# Editing a nanobody against a DUF2948 domain-containing protein

The target is a DUF2948 domain-containing protein from a Paracoccaceae bacterium, and the sequence here may cover just one domain of it. Its binding site joins a largely hydrophobic helical surface to a stretch rich in acidic side chains.

Target sequence: MTVVLKKQGRKINLKAETNEDLLIMATLTQDALIKITNVKWAKKKKRFLILMTRFCWELDDSVLSNIKNSQRTNSIMSFDTVLAVRSKGIDQYNTNIILSLLTIKFHDSINRGKEIELIFSGGGNIILSVECIDIILKDVSKKFQSTASSIPTHSVINSDD

Starting nanobody sequence: QVQLVESGGGLVQAGDSLRLACAASGIPLPLKVIGWFRQAPGKEREYIARISLLGLSTYYADSVKGRYTISRDNAKNTAYLQMNSLKPEDTANYYCAARTARARTTGEEAYQYWGQGTQVTVSS

Predicted structure:
């Protein structure tokens, strides 16, 4: 079986404006690792910023899985129109905490308005009150390899819903 | 829960084109990889094409390269297989398959979800 590698190494730079766009970003950032110190709320700019190390899910290379399925990159995820930030189950004062992003959900309700929920493994979350979905996901480093033993598996996530 | 449904199969003449669709439902996030397989009567199942989440990585078997094009629409959670210049040898039951996890093996064993298949018959 022959694999075509023409688009390997491409840095992503994506903008989400709809829930459908957000779901793509949630998939691309599954299992992303986030140091708590790399989360910033720029309140005056209505901007919430995350620097993360994400697994490059878009580079599926099952034929060459020993080489390319291990790739990670550093990415910035930037949320605009953020009016308020709250969290649960996260010790913000422990600077050694590394969060693992499980998924991202959008909620639009009469009582609470529009919210983006970042859900982390282990049960913590961050909830952003927003005017709309306005998110950028941008790769900011070269891709780098990780060992196969360090690559997370999320085969059970889709069965819960 | 997760369901894949193929459509677009049928009877065509050699040289014709046909477009297959694979619609996914029952899944909260877009599928990471979608692939197409085919099985002719009396033959082993053949892995013929695949596409990654953003379409940045594709694969085509030599038997179809240059004639088939895979694409996907993530908003509809649907993949397409455009089949041009069809030959009688392309007659087969066509299956779509998908996975949400990183593959640890190759071939059809890497795919978690399978459709029921759609028949394509190409007459001379």
């Amino acid at each position: 079986m022959t694999v075509v590698l023409k688009k390997q190494g491409r840095k992503i730079n994506l903008k989400a404006e709809t829930n459908e766009d957000l779901l793509i970003m949630a998939t691309l950032t599954q299992d992303a690792l986030i140091k708590i110190t790399n989360v910033k709320w720029a309140k005056k700019k209505k901007r919430f910023l995350i620097l993360m190390t994400r697994f490059c899910w878009e580079l599926d290379d099952s034929v060459l899985s020993n080489i390319k399925n291990s790739q990670r990159t550093n990415s910035i995820m930037s949320f605009d129109t953020v009016l308020a930030v709250r969290s649960k189950g996260i010790d913000q004062y422990n600077t050694n905490i590394i969060l693992s992003l499980l998924t991202i959900k959008f909620h639009d309700s009469i009582n609470r308005g529009k919210e983006i929920e970042l859900i982390f493994s282990g049960g913590g979350n961050i909830i952003l009150s927003v005017e709309c979905i306005d998110i950028i996901l941008k790769d900011v480093s070269k891709k780098f390899q990780s060992t196969a033993s360090s690559i997370p598996t999320h085969s059970v996530i889709n069965s819960d819903d | 829960q997760v369901q894949l449904v193929e459509s677009g199969g049928g009877l065509v003449q050699a040289g014709d084109s046909l477009r297959l669709a694979c619609a996914a439902s029952g899944i909260p996030l877009p599928l990471k990889v979608i692939g197409w397989f085919r099985q002719a009567p009396g033959k082993e199942r053949e892995y013929i094409a695949r596409i990654s989440l953003l379409g940045l990585s594709t694969y085509y078997a030599d038997s179809v390269k240059g004639r088939y094009t895979i694409s996907r629409d993530n908003a509809k959670n649907t993949a397409y297989l455009q089949m041009n210049s069809l030959k009688p040898e392309d007659t087969a039951n066509y299956y779509c398959a998908a996975r949400t996890a990183r593959a640890r093996t190759t071939g059809e064993e890497a795919y978690q979800y399978w459709g029921q298949g759609t028949q394509v018959t190409v007459s001379s």

All structures and effects on binding described here are computed, not measured. Residues are numbered sequentially along each chain, rather than by an antibody scheme.

At the start, the binder's L29 and P30 in CDR1, L53 and L54 in CDR2, and framework N74 together cover the target's helical L23, I24, T27 and L28. Binder K32 lies against target T27 and W57 and hydrogen-bonds to Q30. On the acidic side, binder R50 forms a salt bridge with target D60, while binder S52 and S57 hydrogen-bond to the target backbone. Binder L56 rests on target R10 and E58, and CDR3's R102 on target F55 and W57.

Each trial edits the running best, initially this nanobody, and is compared with it.

## Trial 1: I to F at position 27, K to R at 32, R to S at 104, Q to N at 112

This variant scores far below the running best and is dropped. The model cannot place it reliably, so its contacts are unknown. Of these CDR1 and CDR3 residues, only K32 has steady contacts beforehand. Arginine keeps the charge, but its broader tip may fit poorly among target T27, Q30 and W57. The other edits could also disturb the loops.

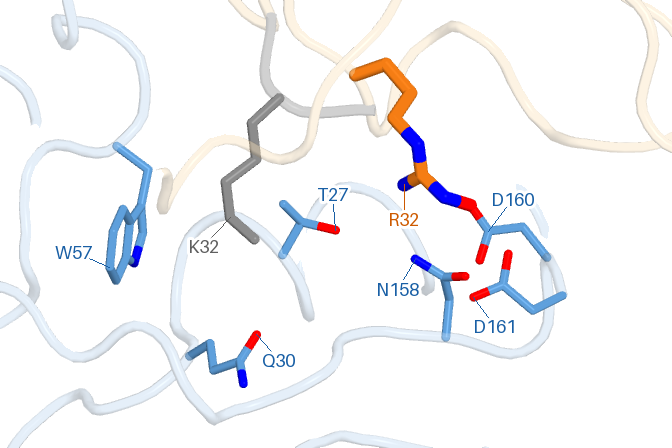
K to R at position 32, with the old side chain gray, the new one orange and target residues, including T27, Q30 and W57, blue. Throughout, dashed lines are the polar contacts of just the one model drawn; the description keeps to bonds found in a majority of the models.

## Trial 2: R to K at position 50, L to R at 54, L to F at 56, Y to N at 113

These edits are predicted to weaken binding greatly, and none is kept. No dependable pose emerges. In CDR2, arginine puts a charge where binder L54 meets the nonpolar target L28, and lysine may not reproduce the pairing of binder R50 with target D60. Either could hurt, as might an indirect effect of replacing Y113 in CDR3.

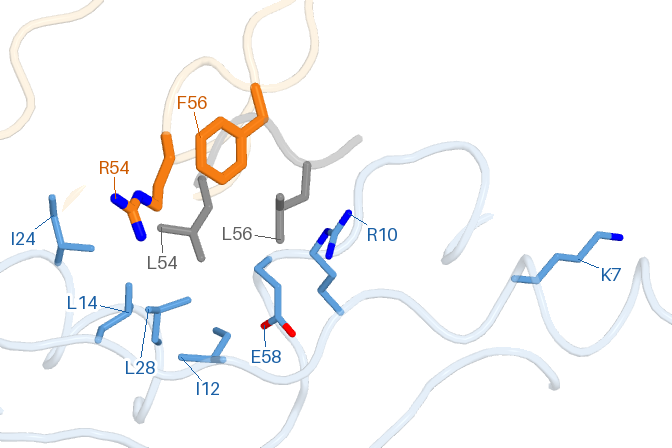
L to R at position 54 and L to F at 56, with target R10, L28 and E58.

## Trial 3: L to Q at position 56, Y to H at 59

By the model, this CDR2 variant is less likely to bind, so the running best stays. Leucine at 56 lies against target R10 and E58, whereas glutamine only grazes E58. Binder L29 also loses target L23, and position 59 makes no steady contact either way. Charged residues have hydrocarbon stems, which leucine may cover better than a polar amide does.

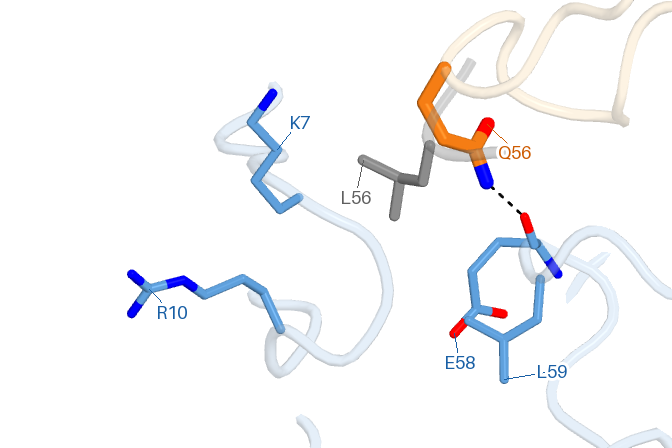
L to Q at position 56, with target R10 and E58.

## Trial 4: I to L at position 27, P to L at 30, S to A at 57, T to D at 58

The combination scores below the running best and is set aside. Its placement is uncertain. In CDR2, alanine removes the hydroxyl that can bond to the backbone of target D60, and aspartate adds negative charge near an acidic surface. Both are plausible costs, but cannot be separated from the CDR1 edits, which include replacing the proline on target L23 and I24.

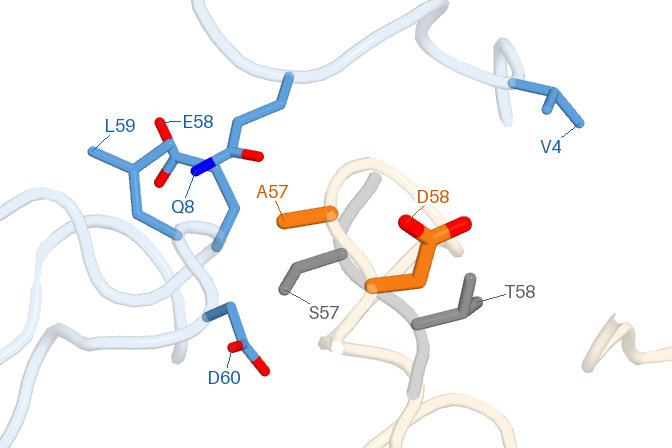
S to A at position 57 and T to D at 58, with target E58, L59 and D60.

## Trial 5: L to D at position 56, Y to F at 59

Weaker binding is predicted, and the pair is discarded. Aspartate at 56 only brushes target R10, giving up leucine's packing without forming a salt bridge. Binder S52 loses its bond to the backbone of target E58, while binder F59 has no steady partner. A short, acidic side chain probably sits poorly beside target E58.

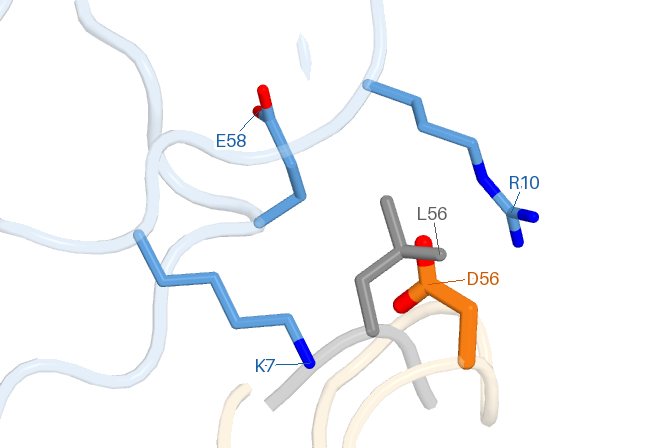
L to D at position 56, with target K7, R10 and E58.

## Trial 6: I to L at position 27, L to P at 53, S to T at 57, Y to H at 59

The model finds this design much less likely to bind, and it goes no further. Without a trustworthy pose, the old contacts are the only guide. Binder L53 covers target T27 and L28, and proline would shorten that reach while constraining the CDR2 backbone. Threonine at 57 keeps a hydroxyl, though its branching might hinder bonding to target D60.

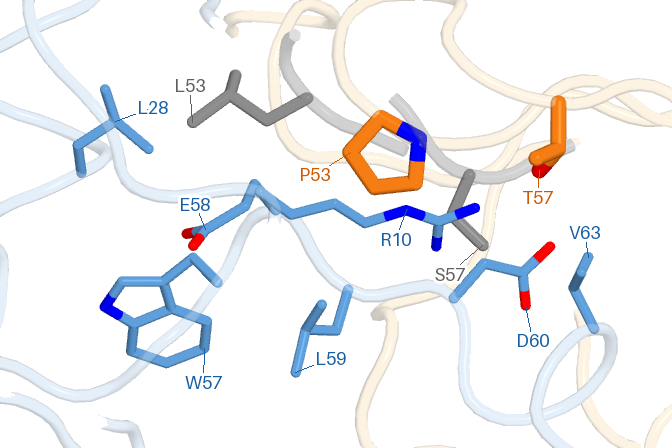
S to T at position 57 and L to P at 53, with target L28, E58 and D60.

## Trial 7: S to R at position 52, Y to N at 59

This CDR2 pair scores about level with the running best, which stays in place. Arginine trades serine's bond to the target E58 backbone for bonds to the backbone of W57 and L59, and lies along E58, L59 and D60. Binder N59 skims target D60 and S62. As the pose shifts, however, binder L54 leaves target E58 and binder L56 leaves target R10. Gains and losses may cancel.

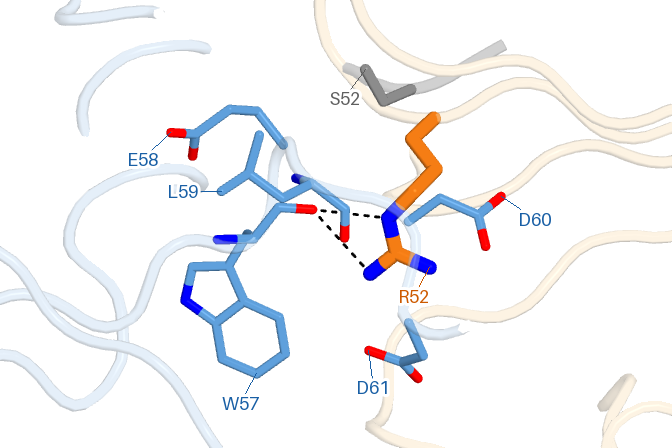
S to R at position 52, with target W57 through D61.

## Trial 8: G to H at position 55, T to L at 100

Predicted binding weakens sharply, and neither edit is retained. Neither original residue contacts the target steadily, and the variant has no reliable pose, so contacts do not explain the result. Glycine permits unusual backbone angles that CDR2 may need, though the CDR3 edit could equally be responsible.

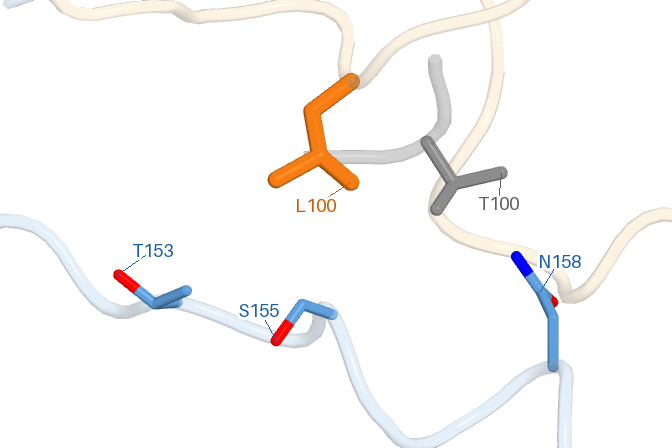
T to L at position 100, with the variant laid onto the earlier pose and target T153, S155 and N158 drawn.

## Trial 9: K to H at position 32, L to F at 56

The result falls below the running best, which remains the starting design. Phenylalanine keeps target R10 and E58 and adds I12, but histidine loses lysine's hold on target T27, Q30 and W57. The pose shifts, with binder L31 replacing L29 and P30 on the target helix. The shorter, mostly neutral histidine is a plausible cause, although it is not tested alone.

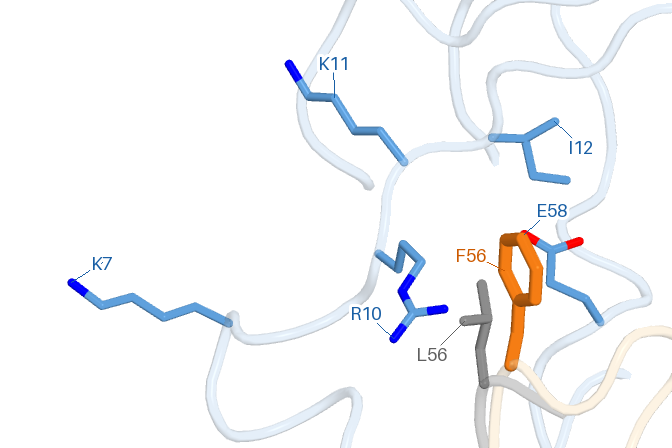
L to F at position 56, with target R10, I12 and E58.

## Trial 10: P to K at position 28, S to Y at 52

Together these edits are predicted to strengthen binding greatly, giving a new running best. Where serine bonds to the target E58 backbone, tyrosine spreads over target L59, D60 and D61 and hydrogen-bonds to both aspartates. The pose moves, and binder L56 loses target R10.

In CDR1, lysine only grazes target L23, as proline does. Tyrosine makes the more visible change, but releasing proline's backbone constraint or adding positive charge could also matter.

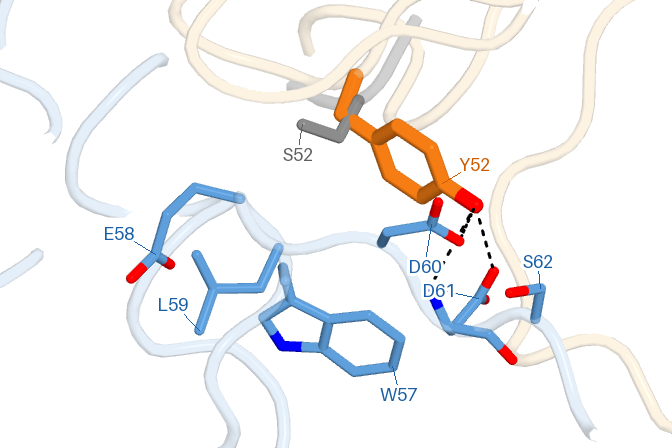
S to Y at position 52, with target L59, D60 and D61.

## Trial 11: P to L at position 30, L to P at 31, A to R at 101, A to P at 103

This variant is more likely to bind, by the model, and all its edits carry forward. Leucine at 30 keeps target L23 and I24, extends to T27, and hydrogen-bonds to T27 through its own backbone. Binder L29 moves from target L23 to A26, T27 and Q30. Binder P31 has no steady contact but may help shape CDR1 against the helix.

In CDR3, P103 settles onto target D61, while R101, like alanine, only brushes target W57. Leucine at 30 also appears in the lower-scoring trial 4, showing why a group's outcome cannot be assigned to each member.

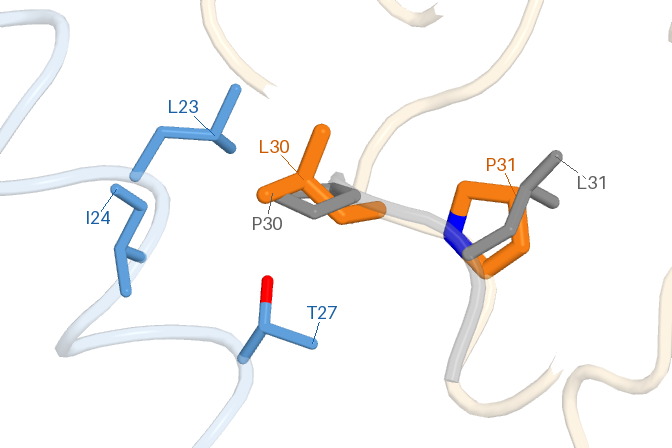
P to L at position 30 and L to P at 31, with target L23, I24 and T27.

## Trial 12: Y to S at position 52, T to G at 105

The pair scores above the running best and replaces it. Restoring serine gives up tyrosine's packing and hydrogen bonds, leaving a faint touch on target E58. In CDR3, G105 just reaches target S65. Binder R50 and R99 now lie against target D61, while binder P103 leaves it. Binder L29 loses target T27, and binder S57 loses a bond to the target E58 backbone.

Removing the ring may let the arginines approach the aspartate, or glycine may let CDR3 adjust. Either way, tyrosine's extensive contacts are dispensable in this setting.

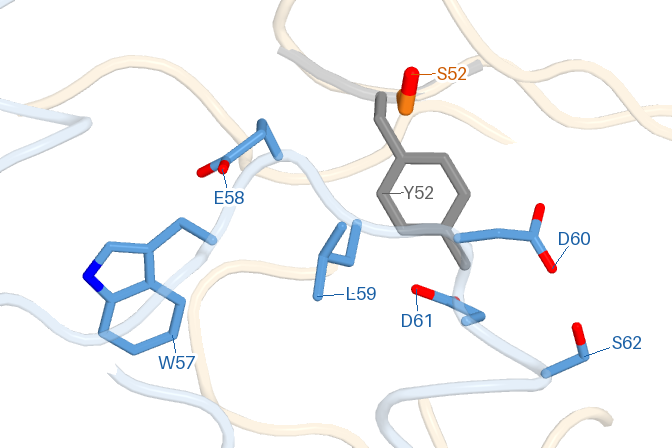
Y to S at position 52, with target E58, D60 and D61.

## Trial 13: K to R at position 28, L to M at 29, L to R at 30, L to N at 53

A large weakening of binding is predicted, so the running best stands. The model settles on no credible pose. Binder L30 and L53 cover target L23, I24, T27 and L28 between them, and charged or polar replacements probably suit that mostly nonpolar surface badly. The milder edits at 28 and 29 may contribute.

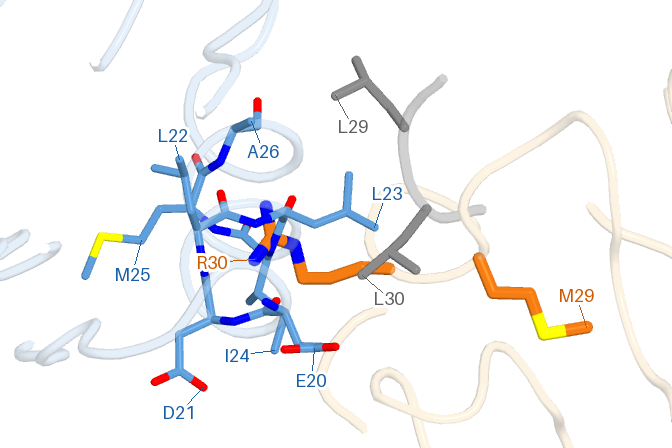
L to R at position 30 and L to M at 29, with the variant laid onto the earlier pose and target L23, I24 and A26 drawn.

## Trial 14: L to K at position 29, R to N at 50

This design scores far below the running best and is rejected. Lysine gives up leucine's contacts with target A26 and Q30 and only skims L23. Asparagine, short and neutral, loses the salt bridge to target D60 and the packing on D61. In the shifted pose, binder L30 loses its bond to target T27, and binder R99 its packing on target D61. New contacts from binder V33, Y47 and S52 apparently cannot offset disruption on both sides of the site.

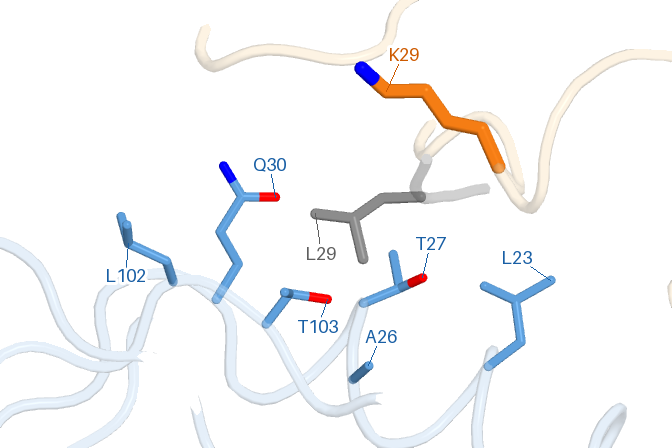
L to K at position 29, with target L23, A26 and Q30.

## Trial 15: R to K at position 50, R to Q at 102, G to K at 105, Y to N at 111

By the model, binding becomes far less likely, and the edits are left behind. Binder K50 still forms a salt bridge with target D60, but the pose shifts and binder R99 loses its bridge to target D61. In CDR3, glutamine at 102 forfeits arginine's bridge to target D31 and its packing on F55 and W57, merely grazing Q30. Binder positions 105 and 111 lose only light contacts. The lost charge pairs and aromatic packing are the likeliest explanation.

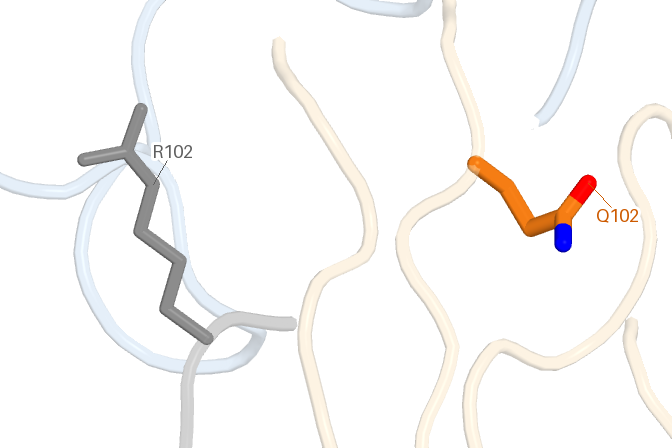
R to Q at position 102, with the old binder laid onto the new pose and no target residue near enough to draw.

## The overall best design

The design from trial 12 is the overall best, scoring far above the start with a confidently predicted interface. It carries K28, L30 and P31 in CDR1 and R101, P103 and G105 in CDR3, with position 52 back to serine.

Final sequence: QVQLVESGGGLVQAGDSLRLACAASGIKLLPKVIGWFRQAPGKEREYIARISLLGLSTYYADSVKGRYTISRDNAKNTAYLQMNSLKPEDTANYYCAARTRRPRGTGEEAYQYWGQGTQVTVSS

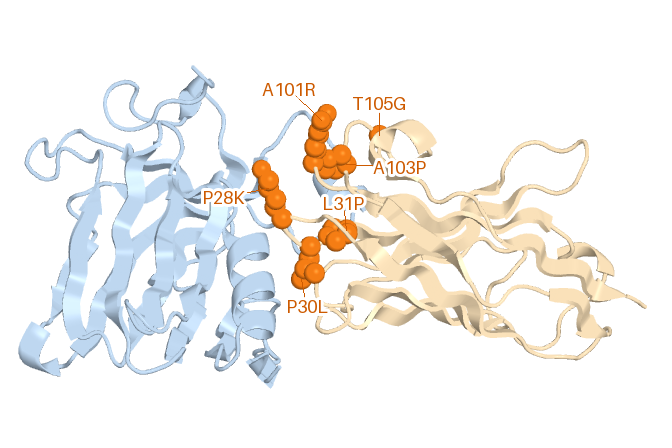
The final complex, with the target pale blue, the binder pale orange and side chains that differ from the start as orange spheres.

## What this target wants from a binder

On the target helix from L23 to Q30, the predictions favor hydrophobic side chains, here leucines at binder positions 29, 30 and 53. Beside them, binder K32 supplies a long stem and a hydrogen bond to target Q30. Leucines also persist at 54 and 56, against target E58 and L5 respectively.

For the target's aspartates, the predictions favor arginine: binder R50 pairs with target D60, binder R99 with target D61, and binder R102 with target D31. That last arginine also lies on target F55 and W57, despite the like charge of nearby target R72. Binder P103 adds compact packing on target L64 and S65, and position 52 can stay small.

The predictions argue against polar or charged replacements for the interface leucines, against replacing K32, R50 or R102, and against adding acidic residues to CDR2. Because every trial combines edits, these preferences are inferences rather than isolated effects.